# Side-chain replacements in a minibinder against an RxLR-like protein

The target is an RxLR-like protein from Peronosporaceae.

Target sequence: MPCSKLHVQSYGLFWFLSTVYLVHAAFFDTNLSTDTVFNLIVRRPRVAGGTLTIPIDSSVRLVKCSRGEARYNTIRLRYGISRKCLILRASDTLERDKWLVGIIQAMAALQNIGPYLPISAVD

Starting minibinder sequence: MKYEIEYDGKKYYVLDLDDLDPDEEETQGFAELYDENGKLISLKVDIYFFDSDDNDSYKLFIFIKDGDKLKYVYFKVKYK

Here is the predicted structure of the unmutated complex.
Amino acid sequence: MPCSKLHVQSYGLFWFLSTVYLVHAAFFDTNLSTDTVFNLIVRRPRVAGGTLTIPIDSSVRLVKCSRGEARYNTIRLRYGISRKCLILRASDTLERDKWLVGIIQAMAALQNIGPYLPISAVD
Amino acid sequence: MKYEIEYDGKKYYVLDLDDLDPDEEETQGFAELYDENGKLISLKVDIYFFDSDDNDSYKLFIFIKDGDKLKYVYFKVKYK
């Protein structure tokens, strides 16, 4: 599961280096028909708001960044009933893509994505 | 929308079922997957649109289930 240091936006304008990682919500609950299999943990410095725990449930959405922000490897995530926004920046494009894929894979654990394309064992 | 992809040396076509506009806030949709002869392979594949670092394009990710793992391909698409 992804774990890395990413910059996290707080107070609308400021970026704080934070430790971000995905963890299983519960080992014995992975096969349950629930909204949560993974949690996204965002360990921000206390001055930036402290540790934030986001259940990767049916409320979570990856949303588009502005075109002007794209070159900063930005990830926008909406979560919760109030549609709060988490804004992250990766250090490079590979890290950004890794996190996007990792979050999508965590979301897919809820929805039991069926087989679509027969895929070679080469990967 | 209609996209041509290549995976593991074979060509496929993807038709966007949700007709998502890449300029909209939502980045997630579903599509149908067809082989190169137009035969329907899957009724539903996940697609995602993410901005690109060159500011003139977005990345279209297509997620494909391979056993217990979710694999993907992507390519850049220019904004209109």

All structures and binding effects described here are predicted by computation, and none has been measured experimentally.

## Candidate 1: Tyr48→Asp and Ser52→Thr

In the starting design, which is the first parent, strand residue Tyr48 rests on the target's helical Ile104, and loop residue Ser52 grazes target Ala70. Replacing them with Asp and Thr is predicted to be harmful, and the parent is kept. No reliable binding pose emerges. A carboxylate is a poor substitute for an aromatic ring beside isoleucine, although the two replacements cannot be judged separately.

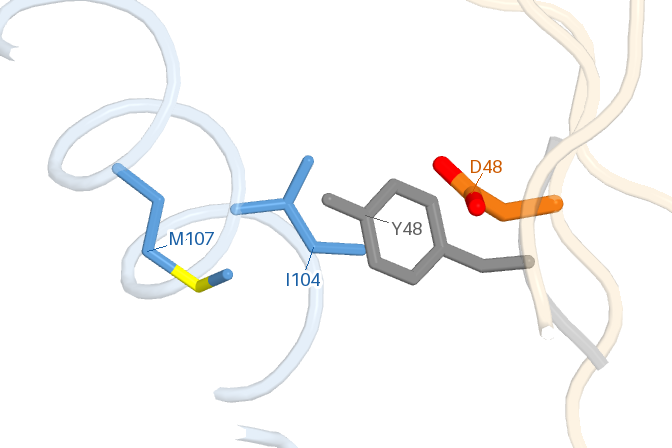
Tyr48→Asp near target Ile104 and Met107, with the old side chain gray, the new one orange and target residues blue. The close-ups each come from a single predicted structure, whose polar contacts are dashed; the description keeps to bonds found in a majority of the models.

## Candidate 2: Glu26→Met and Lys44→Gln

These binder loop residues make only marginal contact, Glu26 with target Arg61 and Lys44 with target Tyr116. The pair of replacements is predicted to be harmless but brings no gain, so the parent stays. Neither new side chain engages the target consistently. The binder shifts, losing the polar links from its Glu25 and Thr27 to target Leu62, Lys64 and Arg78; the contacts do not explain why this is tolerated.

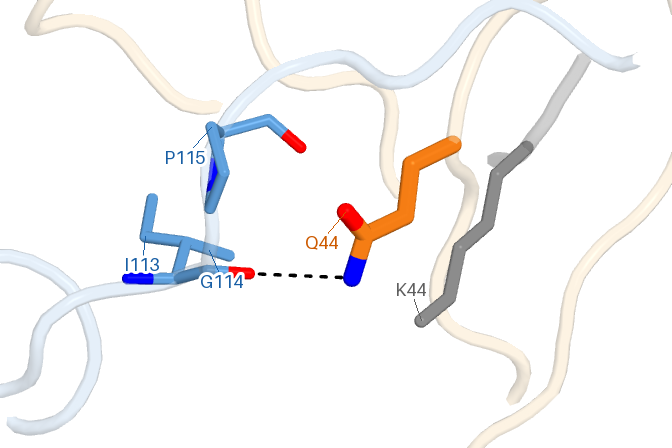
Lys44→Gln near target Ile113, Gly114 and Pro115, with the parent overlaid on the new pose.

## Candidate 3: Phe61→Met

Phe61, on a binder strand, lies against Asp97 and Val101 of a target helix. With methionine in its place, predicted affinity decreases, and the candidate is dropped. The complex cannot be modelled with confidence. Methionine is also hydrophobic, so the loss suggests that this site needs the broad, rigid face of a ring.

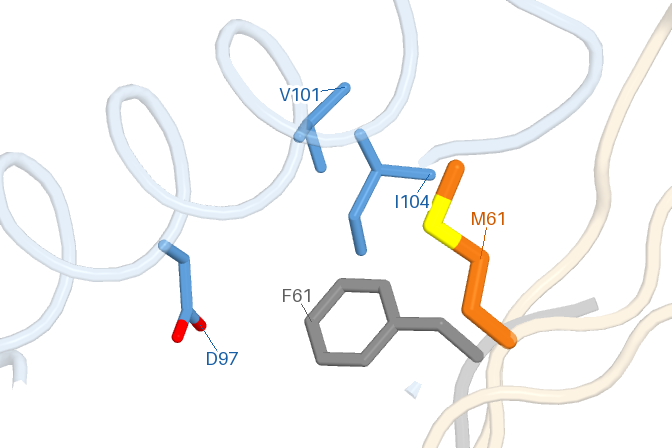
Phe61→Met beside target Asp97, Val101 and Ile104.

## Candidate 4: Glu24→Ser and Asp53→Glu

Both positions are in binder loops: Glu24 brushes target Lys64, and Asp53 lies at the edge of contact with target Ala70, Arg71 and Thr93. Together the replacements are predicted to be helpful, and this candidate becomes the parent.

The backbones of Ser24 and binder Asp21 now hydrogen-bond to target Lys64, while Glu53 remains peripheral. Binder Glu25 gains packing on target Arg78, as does binder Lys65 on target Tyr116, although binder Asp51 leaves target Ala70. A better fit around Lys64 may be responsible, but neither replacement is tested alone.

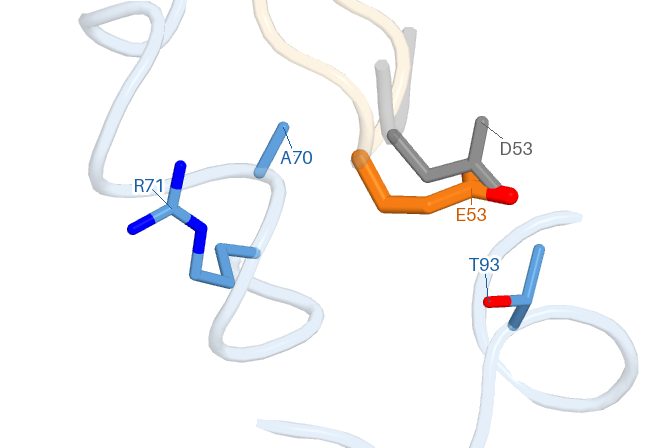
Asp53→Glu near target Ala70, Arg71 and Thr93.

## Candidate 5: Asp51→Asn

In the parent, strand residue Asp51 hydrogen-bonds through its backbone to target Arg96. Predicted affinity increases when it becomes the corresponding amide, and the replacement is carried forward.

Asn51 keeps that bond, adds another to the backbone of target Cys65, and packs against target Lys64, Ser66 and Arg67. Binder Pro22 also reaches Arg67, while Glu25 loses its packing on target Arg78. Unlike a carboxylate, an amide can donate a hydrogen bond and is fairly easy to bury, which probably lets it sit close to this target loop.

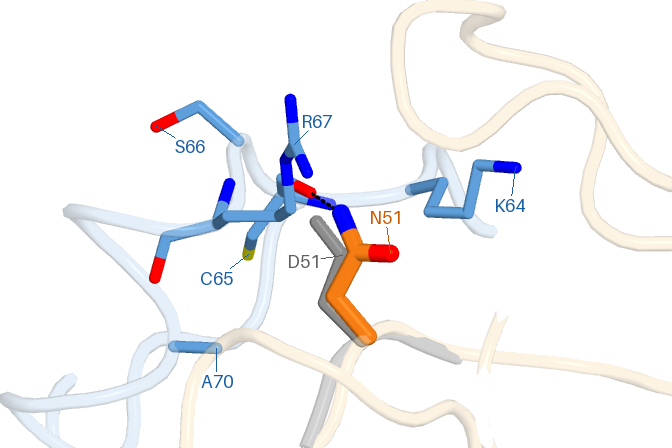
Asp51→Asn with target Lys64, Cys65, Ser66, Arg67 and Ala70.

## Candidate 6: Phe50→His and Glu53→Arg

The binder's strand residue Phe50 sits on a hydrophobic patch formed by target Leu62, Leu100 and Ile104, and Glu53 packs on target Thr93. This combination is predicted to be very harmful and is discarded. It yields no dependable pose. Histidine brings a polar ring to an aliphatic surface, and arginine adds positive charge near target Arg71 and Arg96; either or both could be responsible.

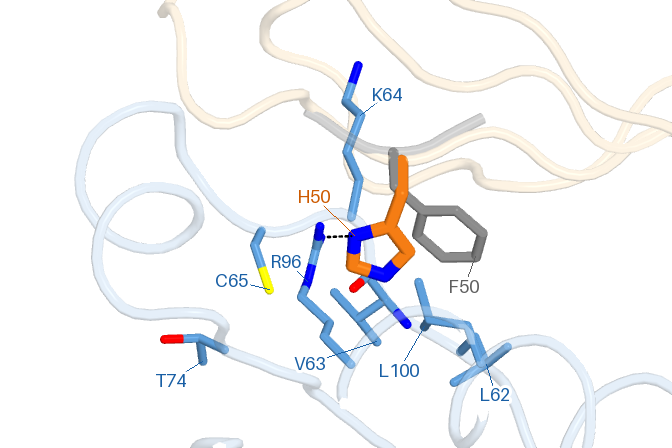
Phe50→His among target residues including Leu62, Lys64, Arg96 and Leu100.

## Candidate 7: Phe49→Leu

Phe49, on the same binder strand, makes only glancing contact with target Lys64. Leucine here is predicted to be helpful, giving a new parent. Leu49 packs on Lys64, and the backbone of binder Glu26 gains a hydrogen bond to that lysine. Binder Asp21 loses its own bond there, and Pro22 leaves target Arg67. The smaller, branched side chain may fit better along the lysine's aliphatic stem.

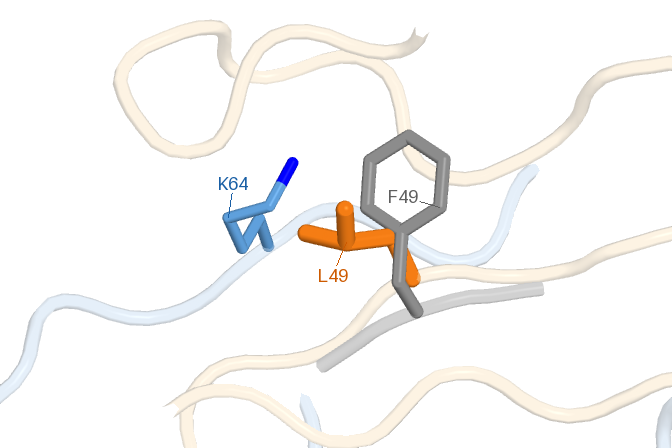
Phe49→Leu beside target Lys64.

## Candidate 8: Tyr12→Ile and Ser24→Glu

Binder strand residue Tyr12 has no lasting target contact, whereas the Ser24 backbone bonds to target Lys64. With isoleucine at 12 and the original glutamate back at 24, predicted affinity decreases, so the parent is retained. Ile12 stays off the target, Glu24 keeps the backbone bond, and binder Asp21 regains its bond to Lys64. These contacts do not account for the decrease.

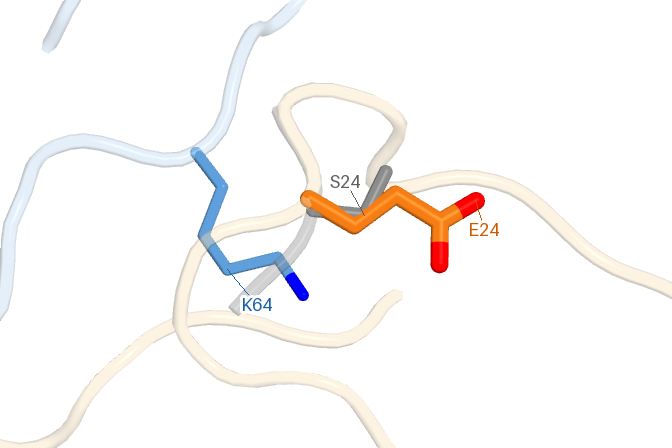
Ser24→Glu beside target Lys64, with the parent superimposed on the new pose.

## Candidate 9: Asn55→Gln and Phe63→Met

Asn55, in a binder loop, skims target Arg67 and Arg71, while strand residue Phe63 covers target Val101 and Ile104. The double replacement is predicted to be harmful and is not adopted.

Gln55 remains marginal, and Met63 leaves the helical patch, only grazing target Ala108 and Ile119. Binder Leu49, Asn51 and Leu70 lose packing on target Lys64, Arg67 and Gln105, respectively. New backbone bonds from binder Ser52, Asp54 and Ser57 to Arg67 apparently cannot compensate. Loss of the ring is the likelier cause, though it is not isolated here.

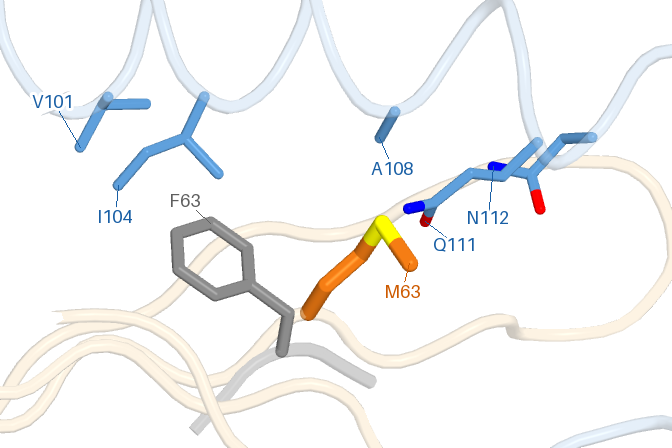
Phe63→Met near target residues including Val101, Ile104 and Ala108.

## Candidate 10: Glu25→Leu

Binder loop residue Glu25 packs on target Val63, pairs its backbone with that of target Lys64, and forms a salt bridge with target Arg78. Predicted affinity decreases sharply with leucine, and the parent stands.

The pose changes, leaving Leu25 only loosely near target Lys64, Cys65 and Arg67. Binder Ser24 and Glu26 lose their hydrogen bonds to Lys64, and Thr27 loses its bond to target Leu62. The glutamate appears to help hold the whole loop in place.

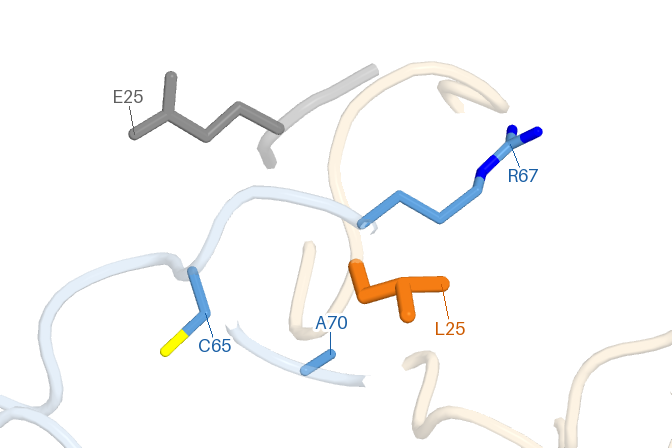
Glu25→Leu near target Cys65, Arg67 and Ala70, with the parent aligned to the new pose.

## Candidate 11: Asp8→Gln and Lys39→Arg

Of these binder loop residues, Asp8 makes no stable target contact and Lys39 forms a salt bridge with the target's terminal Asp123. Predicted affinity is essentially unchanged, and the replacements are not kept. Neither new residue holds a contact, although binder Asp21 again bonds to target Lys64. The lost salt bridge, at a presumably mobile chain end, seems to contribute little.

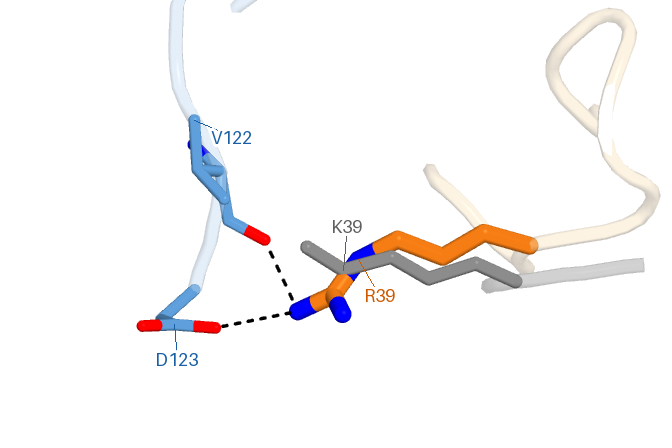
Lys39→Arg near target Val122 and Asp123.

## Candidate 12: Phe63→Asp

This candidate changes only binder Phe63, the ring lying on target Val101 and Ile104. Aspartate is predicted to be harmful, so the phenylalanine remains.

Asp63 finds no steady partner and the binder moves, separating its Leu70 from target Gln105 and its Leu49 from target Lys64. Binder Asp21, Glu53 and Asp54 pick up contacts with target Lys64, Arg71 and Arg67, respectively. As with methionine, the helical patch is vacated, suggesting a preference for a large aromatic side chain.

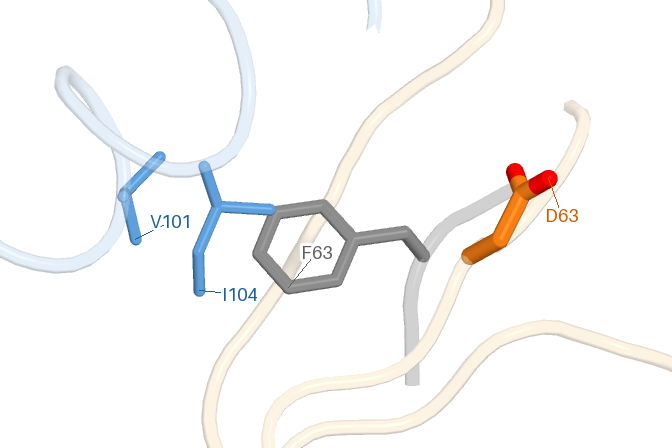
Phe63→Asp near target Val101 and Ile104.

## Candidate 13: Tyr48→Glu and Leu70→Ser

In the parent, Tyr48 packs on target Ile104 and Met107. Leu70, on another binder strand, packs on target Gln105 and Tyr116 and bonds to Gln105 through its backbone. A large decrease in predicted affinity follows, and the candidate is set aside.

Glu48 still reaches Ile104 but not Met107, and Ser70 disengages. In the shifted pose, binder Thr27, Leu49 and Phe63 also lose packing, while new backbone bonds form to target Lys64 and Arg67. The reduced hydrophobic coverage probably matters, but the share of each replacement is unknown.

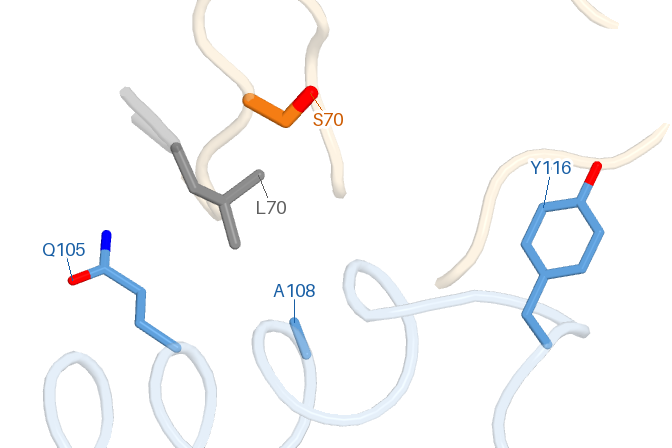
Leu70→Ser near target Gln105, Ala108 and Tyr116.

## Candidate 14: Glu25→Leu and Lys65→Ile

Here the replacement of binder Glu25, which contacts target Val63, Lys64 and Arg78, is combined with one at strand residue Lys65, which packs on target Tyr116. The pair is predicted to be strongly harmful, and the parent is unchanged.

Leu25 keeps only the backbone pairing with Lys64, and Ile65 just brushes target Ile113 and Tyr116. As the pose shifts, binder Pro22 gains a bond to Lys64, Glu26 loses one, and Thr27 lifts off target Leu62 and Val63. Glu25→Leu alone is enough for a large predicted loss, so the effect of Ile65 is unclear.

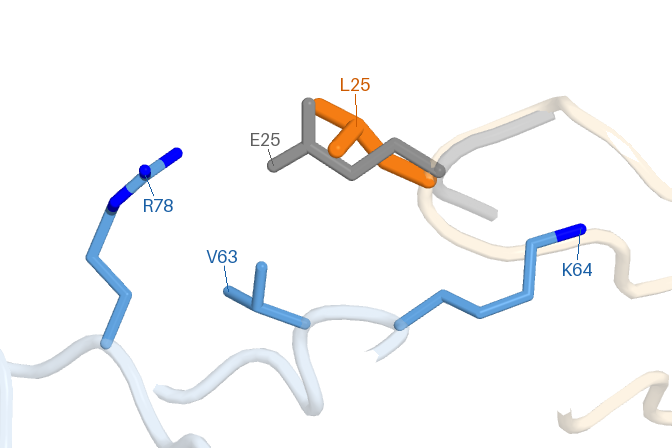
Glu25→Leu with target Val63, Lys64 and Arg78.

## Candidate 15: Glu25→Lys

This replacement reverses the charge of binder Glu25, the salt-bridge partner of target Arg78. Predicted affinity decreases, though less than with leucine, and glutamate is retained.

Lys25 preserves the packing on target Val63 and the backbone pairing with target Lys64, but cannot form the salt bridge. Binder Asp21 and Pro22 bond to Lys64 as Glu26 lets go. A long, unbranched side chain seems to maintain the loop's fit, with negative charge providing a further benefit.

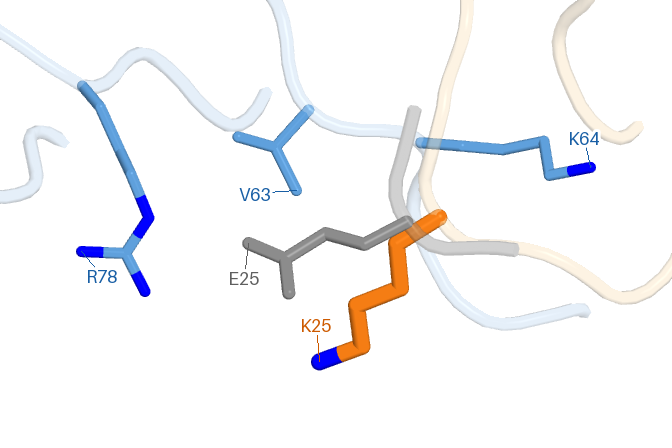
Glu25→Lys with target Val63, Lys64 and Arg78.

## Candidate 16: Lys71→Tyr and Tyr74→Lys

Both residues lie on the binder strand that carries Leu70. Lys71 has no persistent target contact, and Tyr74 only skims target Asp97. Predicted affinity increases substantially, and the candidate becomes the parent.

Tyr71 packs on Leu117 and Ile119 in the target's C-terminal segment, and Lys74 forms a salt bridge with Asp97. The binder repositions: its Leu70 leaves target Gln105, while its Glu53 packs on target Asn73 and Arg96 and forms a salt bridge with the latter. Each new side chain complements its surroundings, so both may contribute.

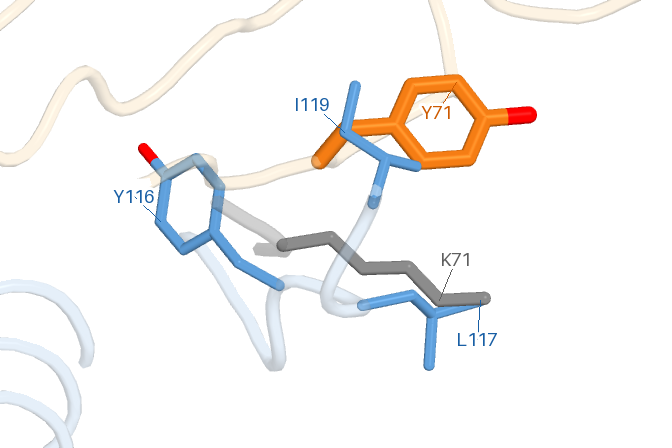
Lys71→Tyr with target Tyr116, Leu117 and Ile119, the parent being overlaid on the new pose.

## Candidate 17: Glu53→Gln and Tyr79→Lys

Binder Glu53 now packs on target Ala70, Asn73, Thr93 and Arg96, pairing with the charge of Arg96 but also lying near that of Asp97. Tyr79, in the binder's terminal loop, packs on and hydrogen-bonds to target Arg67. These replacements are predicted to be harmful and are not carried forward.

Gln53 bonds to Asn73 and still touches Thr93, but the salt bridge is gone. Lys79 places a positive charge beside Arg67, and binder Asn51 loses its packing on that arginine. Both changes plausibly worsen the electrostatic match.

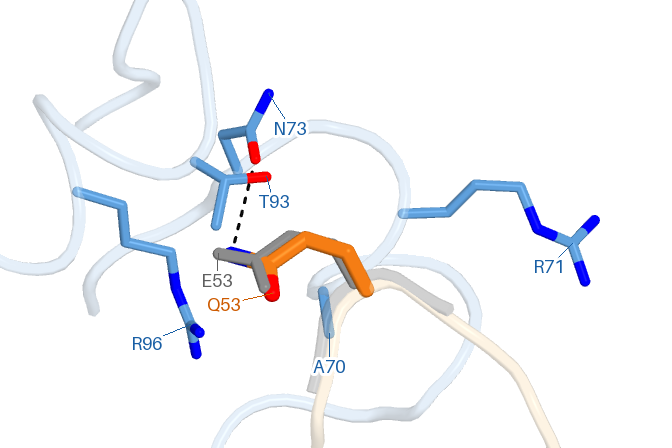
Glu53→Gln among target Ala70, Arg71, Asn73, Thr93 and Arg96.

## Final design

Candidate 16 is the best design overall, with a confidently modelled interface and much higher predicted affinity than the start. It carries Glu24→Ser, Phe49→Leu, Asp51→Asn, Asp53→Glu, Lys71→Tyr and Tyr74→Lys.

Final sequence: MKYEIEYDGKKYYVLDLDDLDPDSEETQGFAELYDENGKLISLKVDIYLFNSEDNDSYKLFIFIKDGDKLYYVKFKVKYK

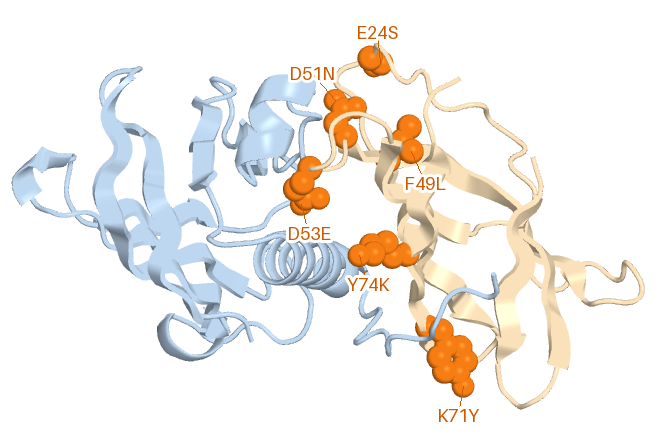
The final complex, with the target pale blue, the binder pale orange and side chains that differ from the start as orange spheres.

## What the predictions favor against this target

The predictions favor aromatic binder residues at 48, 50, 61 and 63, covering target Leu62, Leu100, Val101, Ile104 and Met107. Single replacements support this at 61 and 63; the evidence at 48 and 50 comes from pairs.

Around target Lys64, they favor Leu49, an amide at 51 that can bond to the target backbone, and a binder loop rich in backbone hydrogen bonds, with Glu25 facing target Arg78. The best design also sets Glu53 against target Arg96, Lys74 against target Asp97 and Tyr79 against target Arg67. Its Leu70 and Tyr71 pack along the target's C-terminal segment, where binder Tyr72 pairs backbone to backbone with Leu117 and Ile119. None of these latter positions is tested alone.

The modelled results argue against polar or flexible substitutes for the central aromatic rings, leucine or lysine at 25, and probably positive charge beside the target's arginines. Extra backbone bonds to target Lys64 or Arg67 are not expected to make up for lost hydrophobic packing.